Designing an antibody against cold-shock protein

Our target was cold-shock protein, with this sequence: MAKGTVDFFHERKGYGFIATDDADDDVFFHMEDIEGPDLEEGQDVEFDIDDAPKGPRASNLSRQ

We began with this antibody Fv, its heavy and light chains each numbered sequentially: VH: QVQLVQSGAEVKKPGASVKVSCKASGYTFGKSQMHWVRQAPGQGLEWMGYISVPMDYLKYAQNFQDRVTMTRDTSISTAYMELSRLRSDDTAVYYCARTIKIEEGMRVIAYWGQGTTVTVSS VL: DIVMSQSPSSLSASVGDRVTITCKSSQSLTGSSPGRNFLAWYQQKPGKSPKLLIYWASTRESGVPDRFSGSGSGTDFTLTISSLQPEDFATYYCQQFMSGYTFGQGTKLEIK

Structure prediction before any mutation:
């Protein structure tokens, strides 16, 4: 499980980016990846990092 | 050495638009956030927003959402800020600024351009 | 948006003095676990671009003299200069970086 903080969240389009030391780049997420309560910018999170063509993507994403 | 070089001073009339450029060197432009901050004469710093590269996601400060557009041209390592429907109280020095990564992968503003003076007068 | 308030708006002091500048946010800047505070301090001299002094509320940026220290958590933060030098007369800004990057209104530090 990686750890990070929601750095950016576009509420209307339902996507965002996680700042983390567990990857070289910010980790993308979609609102569908969120498990449990919704997120906001500044929220600490836990997640798995999946490799994807456009860069790392979060799965199993939840509040820490 | 990180360096941010901004376009020159501008004089505009109310109702016009201004587009300020910020050319970056000394770092990888395509994996950064470029922020814009302005400062009216004798006033404090006012954050306007940022554009993230390469993904081009944007965050604008609420006060500027209706009037500001931030763009970039990665091929020439240049970011742009355009402010429309100018008013006299938009007279300010406009800075571009780049973040550095800090612990936990967060970012803090650390490198600043020299500033671009925009004067809006009738 | 998170609103940042500084006090005082200005102060006068002499070389060698200890000064304290405060900053208050409209909501907590403390992360969850282990908590870090999403607060930075900047110095700006007339005609110059701002300079980063402190981030994470208390971590000095490289090259910043140790007379500059930051403290605080939650909504209340302090910048302290332990022994003023001639080059420290400037305007100081706090800034949150939890959601957006909003600045306090500034504190002008002047020679007495």
């Amino acid at each position: 499980m990686a750890k990070g903080t929601v750095d950016f969240f576009h509420e209307r389009k339902g996507y965002g980016f996680i700042a983390t030391d567990d990857a070289d780049d910010d980790v993308f997420f979609h609102m569908e990846d969120i498990e449990g309560p919704d997120l906001e910018e500044g929220q600490d999170v836990e997640f798995d990092i999946d490799d994807a063509p456009k860069g790392p993507r979060a799965s199993n994403l939840s509040r820490q | 050495q990180v360096q941010l070089v901004q376009s020159g001073a501008e004089v505009k009339k109310p109702g016009a638009s201004v587009k300020v450029s910020c050319k970056a060197s000394g770092y990888t432009f395509g994996k950064s956030q470029m922020h814009w901050v302005r400062q009216a004469p004798g006033q404090g710093l006012e954050w306007m927003g940022y554009i993230s590269v390469p993904m081009d996601y944007l965050k604008y400060a609420q006060n500027f959402q209706d009037r500001v557009t931030m763009t970039r041209d990665t091929s020439i390592s240049t970011a742009y800020m355009e402010l429309s429907r100018l008013r006299s109280d938009d007279t300010a020095v406009y800075y571009c600024a780049r973040t550095i990564k800090i612990e936990e992968g967060m970012r803090v503003i650390a490198y600043w351009g020299q500033g671009t003076t925009v004067t809006v007068s009738s | 948006d998170i609103v940042m308030s500084q006090s005082p708006s200005s102060l006068s002091a002499s070389v060698g003095d200890r000064v304290t500048i405060t900053c208050k946010s409209s909501q907590s800047l403390t992360g969850s676990s282990p908590g870090r505070n999403f607060l930075a301090w900047y110095q700006q001299k007339p005609g110059k671009s701002p300079k980063l002094l402190i981030y994470w509320a208390s971590t000095r940026e490289s090259g910043v003299p140790d007379r500059f220290s930051g403290s605080g958590s939650g909504t209340d933060f302090t910048l302290t200069i332990s022994s003023l030098q001639p080059e420290d007369f400037a305007t100081y800004y706090c800034q949150q970086f939890m959601s957006g990057y909003t600045f306090g209104q500034g504190t002008k530090l002047e020679i007495k």

All the structures and binding outcomes here were predicted by a model, and none was measured in an experiment.

Leucine in place of heavy Arg107 gave far weaker predicted binding than the template, our best design at any given point and here the starting one. From CDR-H3, the arginine had formed salt bridges with the target's Asp7 and Asp26. With leucine, the model could not place the antibody reliably, probably because a hydrophobic side chain left those acids without a partner.

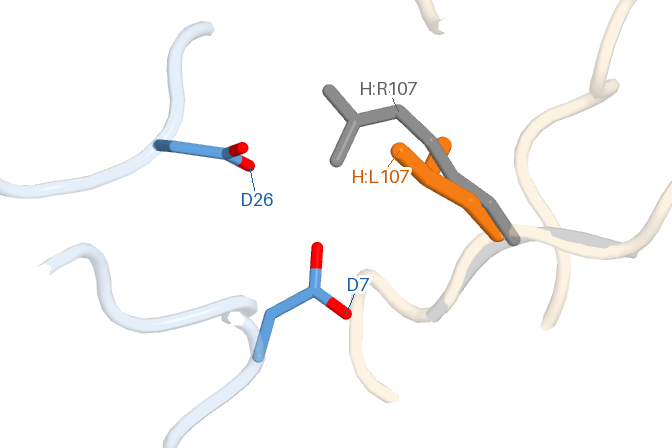
Leucine (orange, new) in place of heavy Arg107 (gray, old), overlaid on the template's pose, with target Asp7 and Asp26 (blue). Here and below, any dashes link polar atoms that lie close in one sampled model; the description keeps to bonds found in a majority of the models.

With alanine in place of light Gly31, the antibody was predicted to rank far below the template. This CDR-L1 glycine had only grazed target Asp44, yet the variant had no dependable binding pose. The contacts did not explain that, though the loop may have needed a backbone shape that glycine adopts easily.

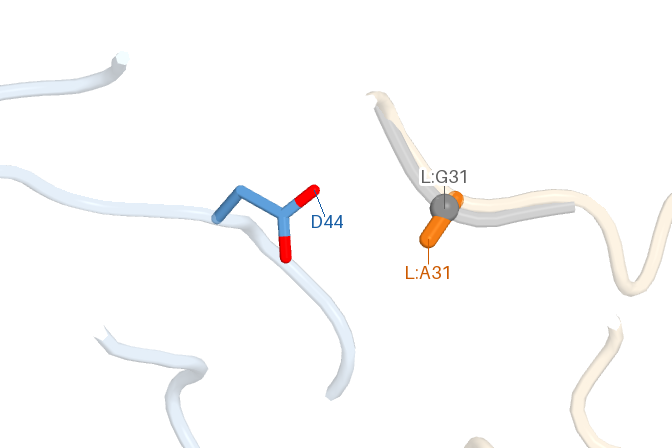
Alanine in place of light Gly31, overlaid on the template's pose, with target Asp44.

Our model suggested that tyrosines in place of heavy Lys101 and light Ser33 greatly hindered recognition. The CDR-H3 lysine had hydrogen-bonded to the backbone of target Asp24, in an acidic loop, while the CDR-L1 serine had brushed target Asp44 and Gln64. No convincing complex emerged. Lost charge or added bulk could have been responsible, and neither mutation could be blamed alone.

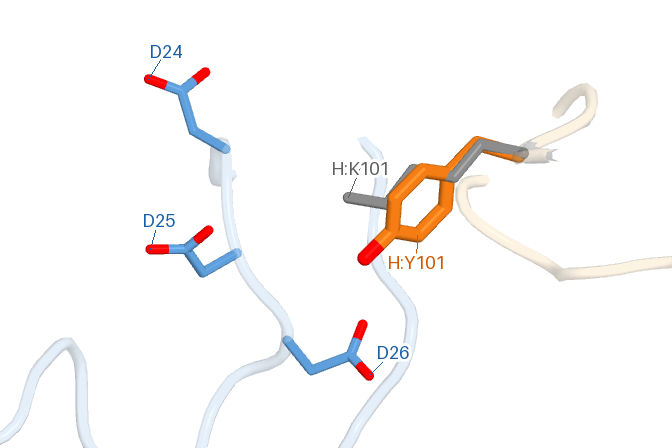
Tyrosine in place of heavy Lys101, overlaid on the template's pose, with target Asp24, Asp25 and Asp26.

With threonine in place of light Ser32, computed binding came out about equal to the template's. Both residues hydrogen-bonded to target Asp44 through backbone and side chain, although only serine also packed against it. Keeping the hydroxyl apparently sufficed, and the template stayed unchanged.

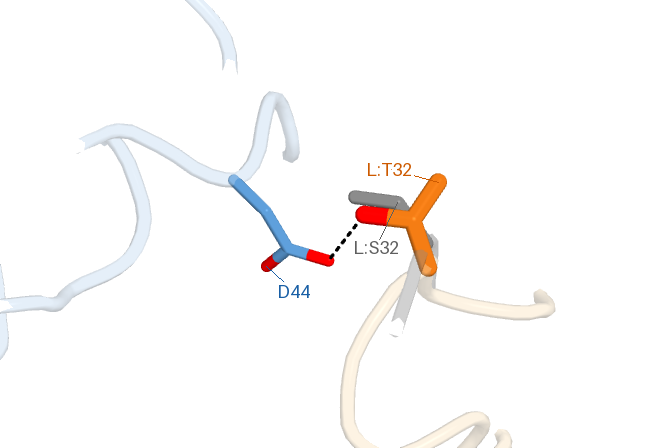
Threonine in place of light Ser32, with target Asp44.

The next variant had lysine in place of heavy Arg107. The predicted outcome was a large improvement, and it became the template. Lysine kept the salt bridges to target Asp7 and Asp26, and neighbouring heavy Met106 now rested against Asp7 too. Since the charge was unchanged, lysine's smaller tip may simply have fitted better between the acids than arginine's broad, flat one.

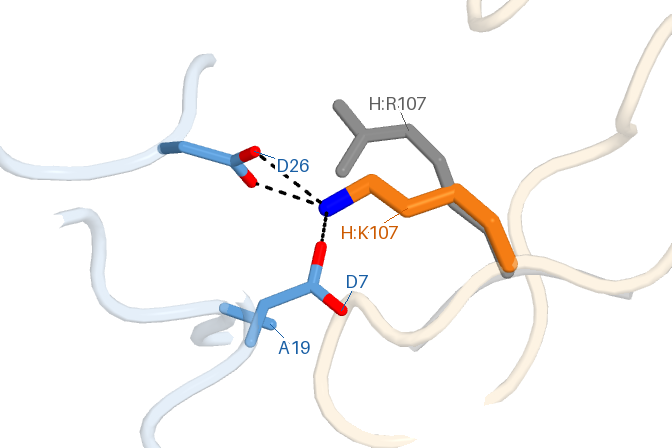
Lysine in place of heavy Arg107, with target Asp7, Ala19 and Asp26.

Against that template, serine in place of heavy Asp56 gave far weaker predicted binding. This CDR-H2 aspartate had made no lasting contact with the target, yet without it the model found no reliable pose. The contacts offered no explanation. Perhaps it had helped shape the loop presenting heavy Met55 and Tyr57.

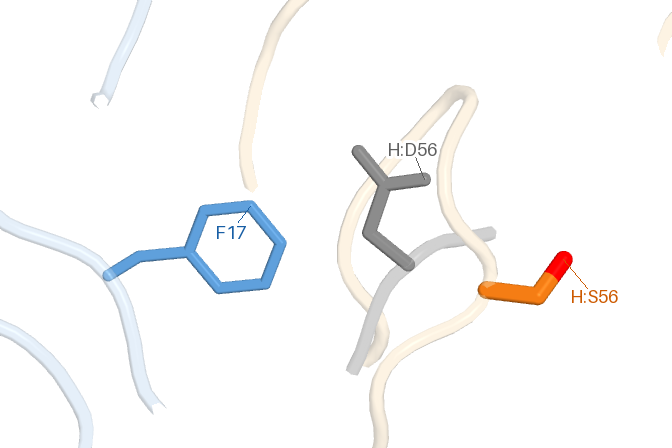
Serine in place of heavy Asp56, overlaid on the template's pose, with target Phe17.

With serines in place of heavy Val53 and light Pro34, the antibody was predicted to rank above the template, and both were carried forward. Heavy position 53, in CDR-H2, had no consistent target contact before or after. In CDR-L1, however, where proline had also had none, light Ser34 hydrogen-bonded to target Asp44 through backbone and side chain, while light Ser32 gave up a hydrogen bond to that acid. Serine offers a backbone NH and a hydroxyl that proline lacks, a plausible source of the gain, though neither mutation was tested alone.

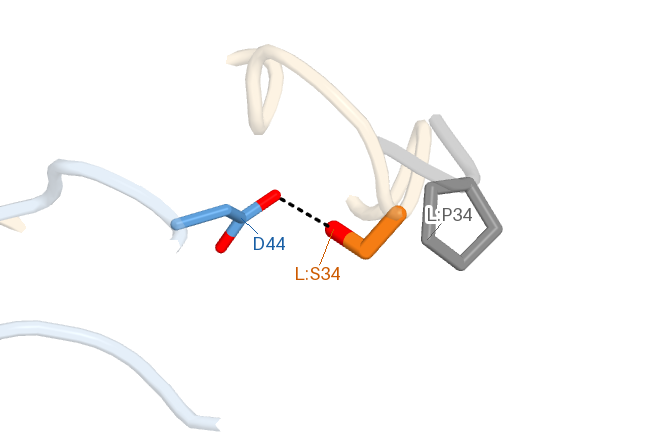
Serine in place of light Pro34, with target Asp44.

Our model suggested that aspartate in place of heavy Tyr57 severely hindered recognition. The tyrosine had lain against the target's Phe8 and Phe17 and hydrogen-bonded to its Asp26. The variant could not be positioned with confidence, presumably because it took a ring off an aromatic patch and brought a negative charge near another acid.

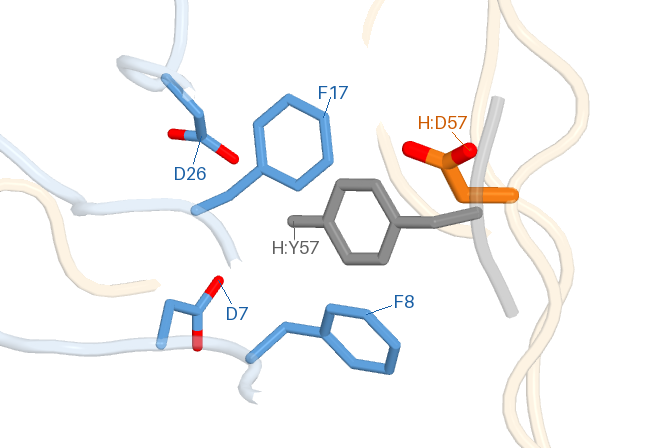
Aspartate in place of heavy Tyr57, overlaid on the template's pose, with target Asp7, Phe8, Phe17 and Asp26.

With arginine in place of heavy Lys107 and glycine in place of light Ser99, modelled binding came out far weaker than the template's. Arginine still paired with target Asp7 and Asp26, but heavy Met106 lost its packing against Asp7. In CDR-L3, glycine only skimmed target Glu41, to which serine had hydrogen-bonded. Light Met98 gained a backbone hydrogen bond with target Gly42, and light Ser32 lost its bond to target Gln43. The result fitted the earlier preference for lysine, although the missing hydroxyl may have contributed.

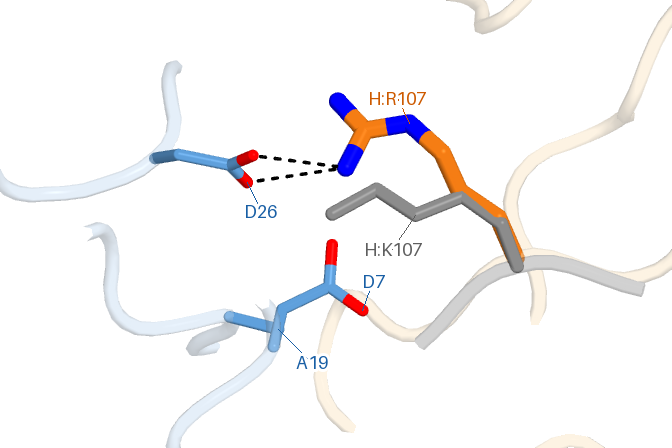
Arginine in place of heavy Lys107, with target Asp7, Ala19 and Asp26.

Then came arginine in place of light Ser33. The predicted outcome was a decline. Arginine kept the backbone hydrogen bond to target Asp44 and the packing against Asp44 and Gln64, but lost serine's hydrogen bond to Gln64. It also reached target Lys3, so the meeting of like charges may have added to the cost.

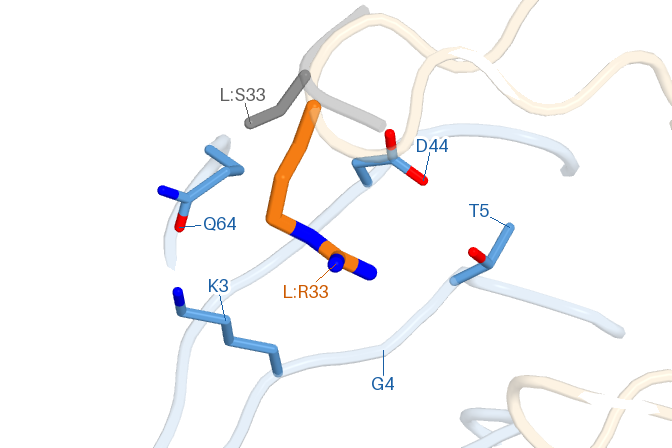
Arginine in place of light Ser33, with target Lys3, Gly4, Thr5, Asp44 and Gln64.

Histidine in place of heavy Lys107, compared with the template, gave far weaker predicted binding. The salt bridges to target Asp7 and Asp26 vanished, histidine found no stable contact, and the antibody adopted a different pose. Being shorter and mostly uncharged, histidine probably lacked both the reach and the charge for this site.

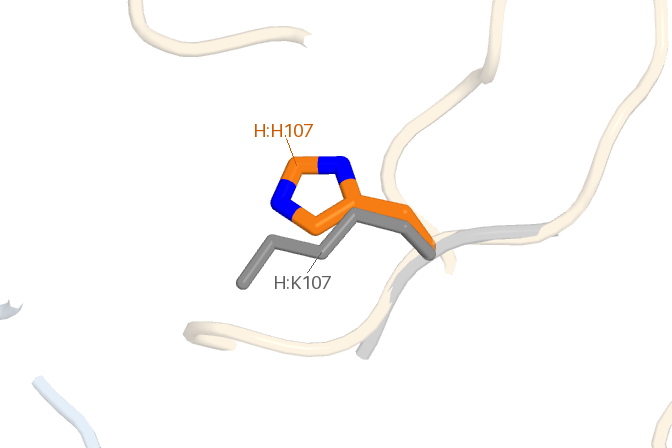
Histidine in place of heavy Lys107, with the template overlaid on the variant's pose.

With lysine in place of heavy Tyr50 and asparagine in place of light Ser99, the antibody was expected to rank far below the template. The CDR-H2 tyrosine had lightly touched target Asp7 and Phe8. The new lysine formed a salt bridge with Asp7, but heavy Lys107 lost its own, suggesting competition for that acid. Asparagine lay against target Glu41 without serine's hydrogen bond.

Elsewhere, heavy Ser53 gained a hydrogen bond to target Asp25, and heavy Pro54 settled against target Phe17 and Asp26, while heavy Met55 left Phe17 and light Ser32 lost its bond to target Gln43. We could not assign the whole decline to either mutation.

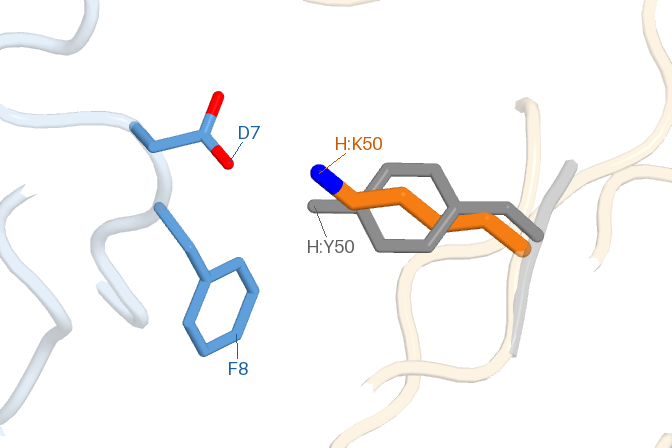
Lysine in place of heavy Tyr50, with target Asp7 and Phe8.

Our model suggested that serine in place of heavy Pro54 strongly hindered recognition. The proline had no persistent target contact in the template, so lost contacts did not explain why the variant lacked a trustworthy pose. Its rigid ring may have held CDR-H2 in shape.

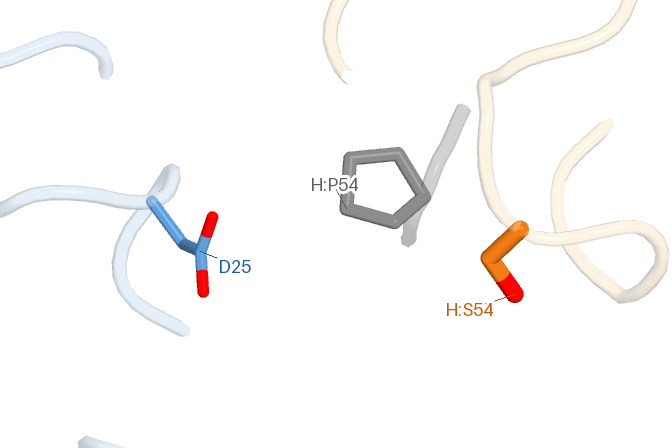
Serine in place of heavy Pro54, overlaid on the template's pose, with target Asp25.

With histidine in place of light Ser99, computed binding came out weaker than the template's. Histidine leaned on target Glu41 but lost the hydrogen bond, and a new backbone bond between light Met98 and target Gly42 apparently did not compensate. Glycine, asparagine and histidine had each given up the Glu41 bond in a lower-ranked variant, which pointed to a preference for serine's small hydroxyl.

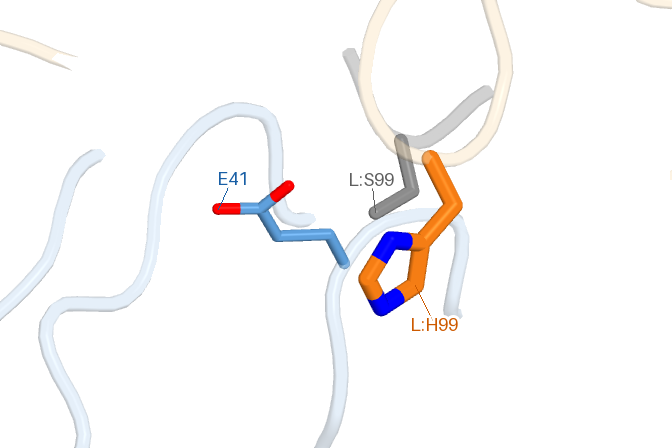
Histidine in place of light Ser99, with target Glu41.

Another variant had isoleucine in place of heavy Pro54 and tyrosine in place of light Met98. The predicted outcome was a steep decline. The proline had made no regular target contact, the methionine had packed against target Gly42, and the variant yielded no credible pose. An altered CDR-H2, a bulky ring crowding Gly42, or both might have been the cause.

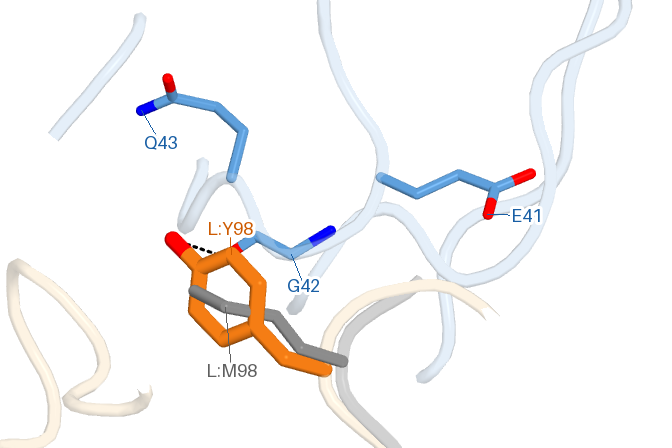
Tyrosine in place of light Met98, with target Glu41, Gly42 and Gln43.

Glycine in place of heavy Glu104 gave stronger predicted binding than the template, and it was carried forward. Both residues used their main chain, in CDR-H3, to hydrogen-bond with target Asp21 and the backbone of target Thr20. Removing the side chain preserved those bonds and probably eased repulsion from this acidic loop, although added flexibility may also have helped. Meanwhile, heavy Ser53 gained a hydrogen bond to target Asp25, and heavy Pro54 packed against target Phe17 and Asp26.

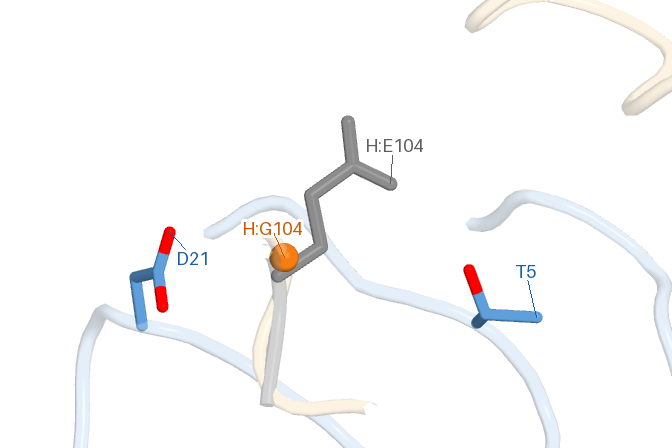
Glycine in place of heavy Glu104, with target Thr5 and Asp21.

With threonine in place of heavy Lys101 and tyrosine in place of light Ser33, the antibody was predicted to rank far below this template. The lysine had only brushed target Ala23 and Asp24, while the serine had packed against target Asp44 and Gln64 and bonded to Asp44 through its backbone. The model could not settle on a pose. Tyrosine might have crowded CDR-L1, but both variants carrying it also lacked heavy Lys101, so the cause stayed open.

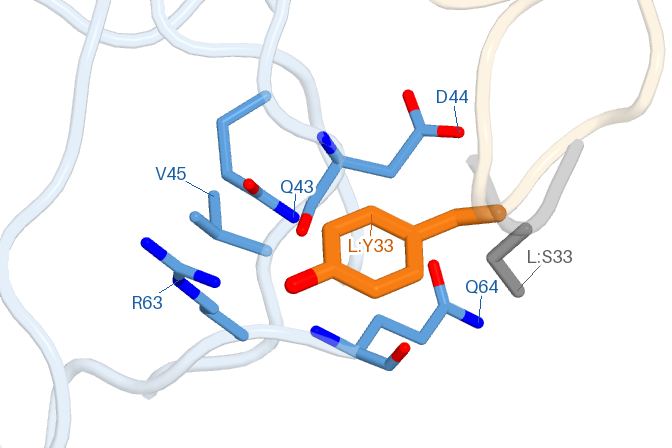
Tyrosine in place of light Ser33, overlaid on the template's pose, with target Gln43, Asp44, Val45, Arg63 and Gln64.

Our model suggested that glycine in place of heavy Ser53 left recognition about the same, and the template was retained. Serine's hydrogen bond to target Asp25 disappeared, as did heavy Pro54's packing against target Asp26 and heavy Tyr57's hydrogen bonds to target Asp7 and Asp26. In exchange, heavy Lys31 in CDR-H1 formed a salt bridge with Asp25, and heavy Met55 reached target Tyr15 and Phe28. The gains and losses seemed to cancel.

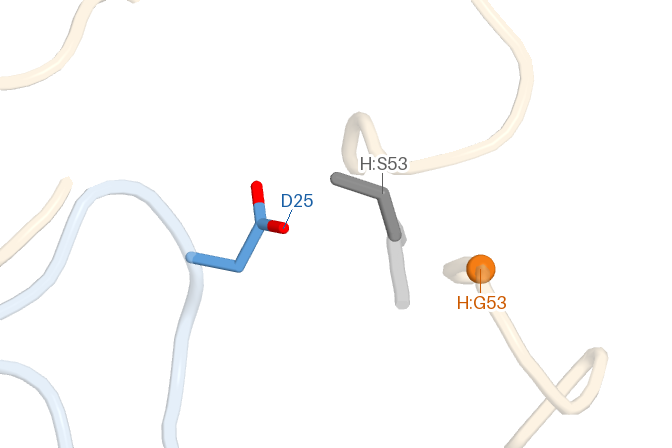
Glycine in place of heavy Ser53, with target Asp25.

The best design overall therefore carried heavy Ser53, Gly104 and Lys107 together with light Ser34, and its predicted binding was far better than the starting design's. Its sequence was: VH: QVQLVQSGAEVKKPGASVKVSCKASGYTFGKSQMHWVRQAPGQGLEWMGYISSPMDYLKYAQNFQDRVTMTRDTSISTAYMELSRLRSDDTAVYYCARTIKIEGGMKVIAYWGQGTTVTVSS VL: DIVMSQSPSSLSASVGDRVTITCKSSQSLTGSSSGRNFLAWYQQKPGKSPKLLIYWASTRESGVPDRFSGSGSGTDFTLTISSLQPEDFATYYCQQFMSGYTFGQGTKLEIK

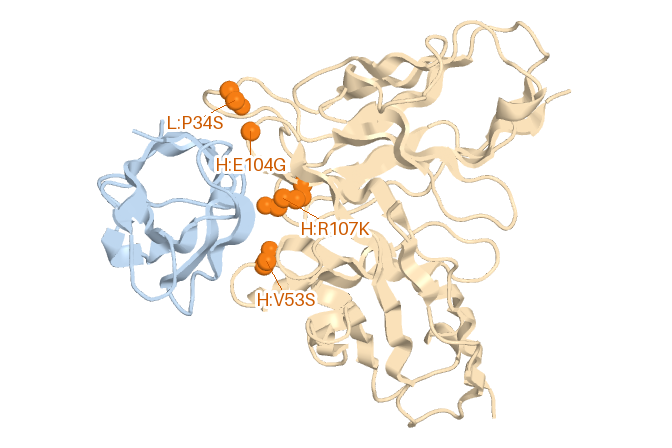
The whole final complex, with the target in pale blue, the antibody in pale orange and the side chains that differ from the start as orange spheres.

So what did this target want from a binder? The predictions favored a well-fitted positive charge at heavy 107, facing target Asp7 and Asp26, with lysine well ahead of arginine. They favored an aromatic ring at heavy 57 against target Phe8 and Phe17, and glycine over glutamate at heavy 104, where the backbone, with that of heavy Gly105, bonded to the target's Asp21 loop. On the light chain, they favored small hydrogen-bonding residues at 32 to 34, around target Gln43 and Asp44, and serine at 99 for target Glu41. Heavy Met55 and Met106 and light Phe38 and Met98 supplied hydrophobic packing, though none was varied alone.

The predictions argued against a neutral residue at heavy 107, an acid at heavy 57 and bulk at light 33 or 99. Extra positive charge was no general remedy, even on this acidic surface, since variants adding it at heavy 50 or light 33 ranked lower. Finally, the predictions favored leaving light Gly31, heavy Pro54 and heavy Asp56 in place, probably because they shaped the loops that carried the interface.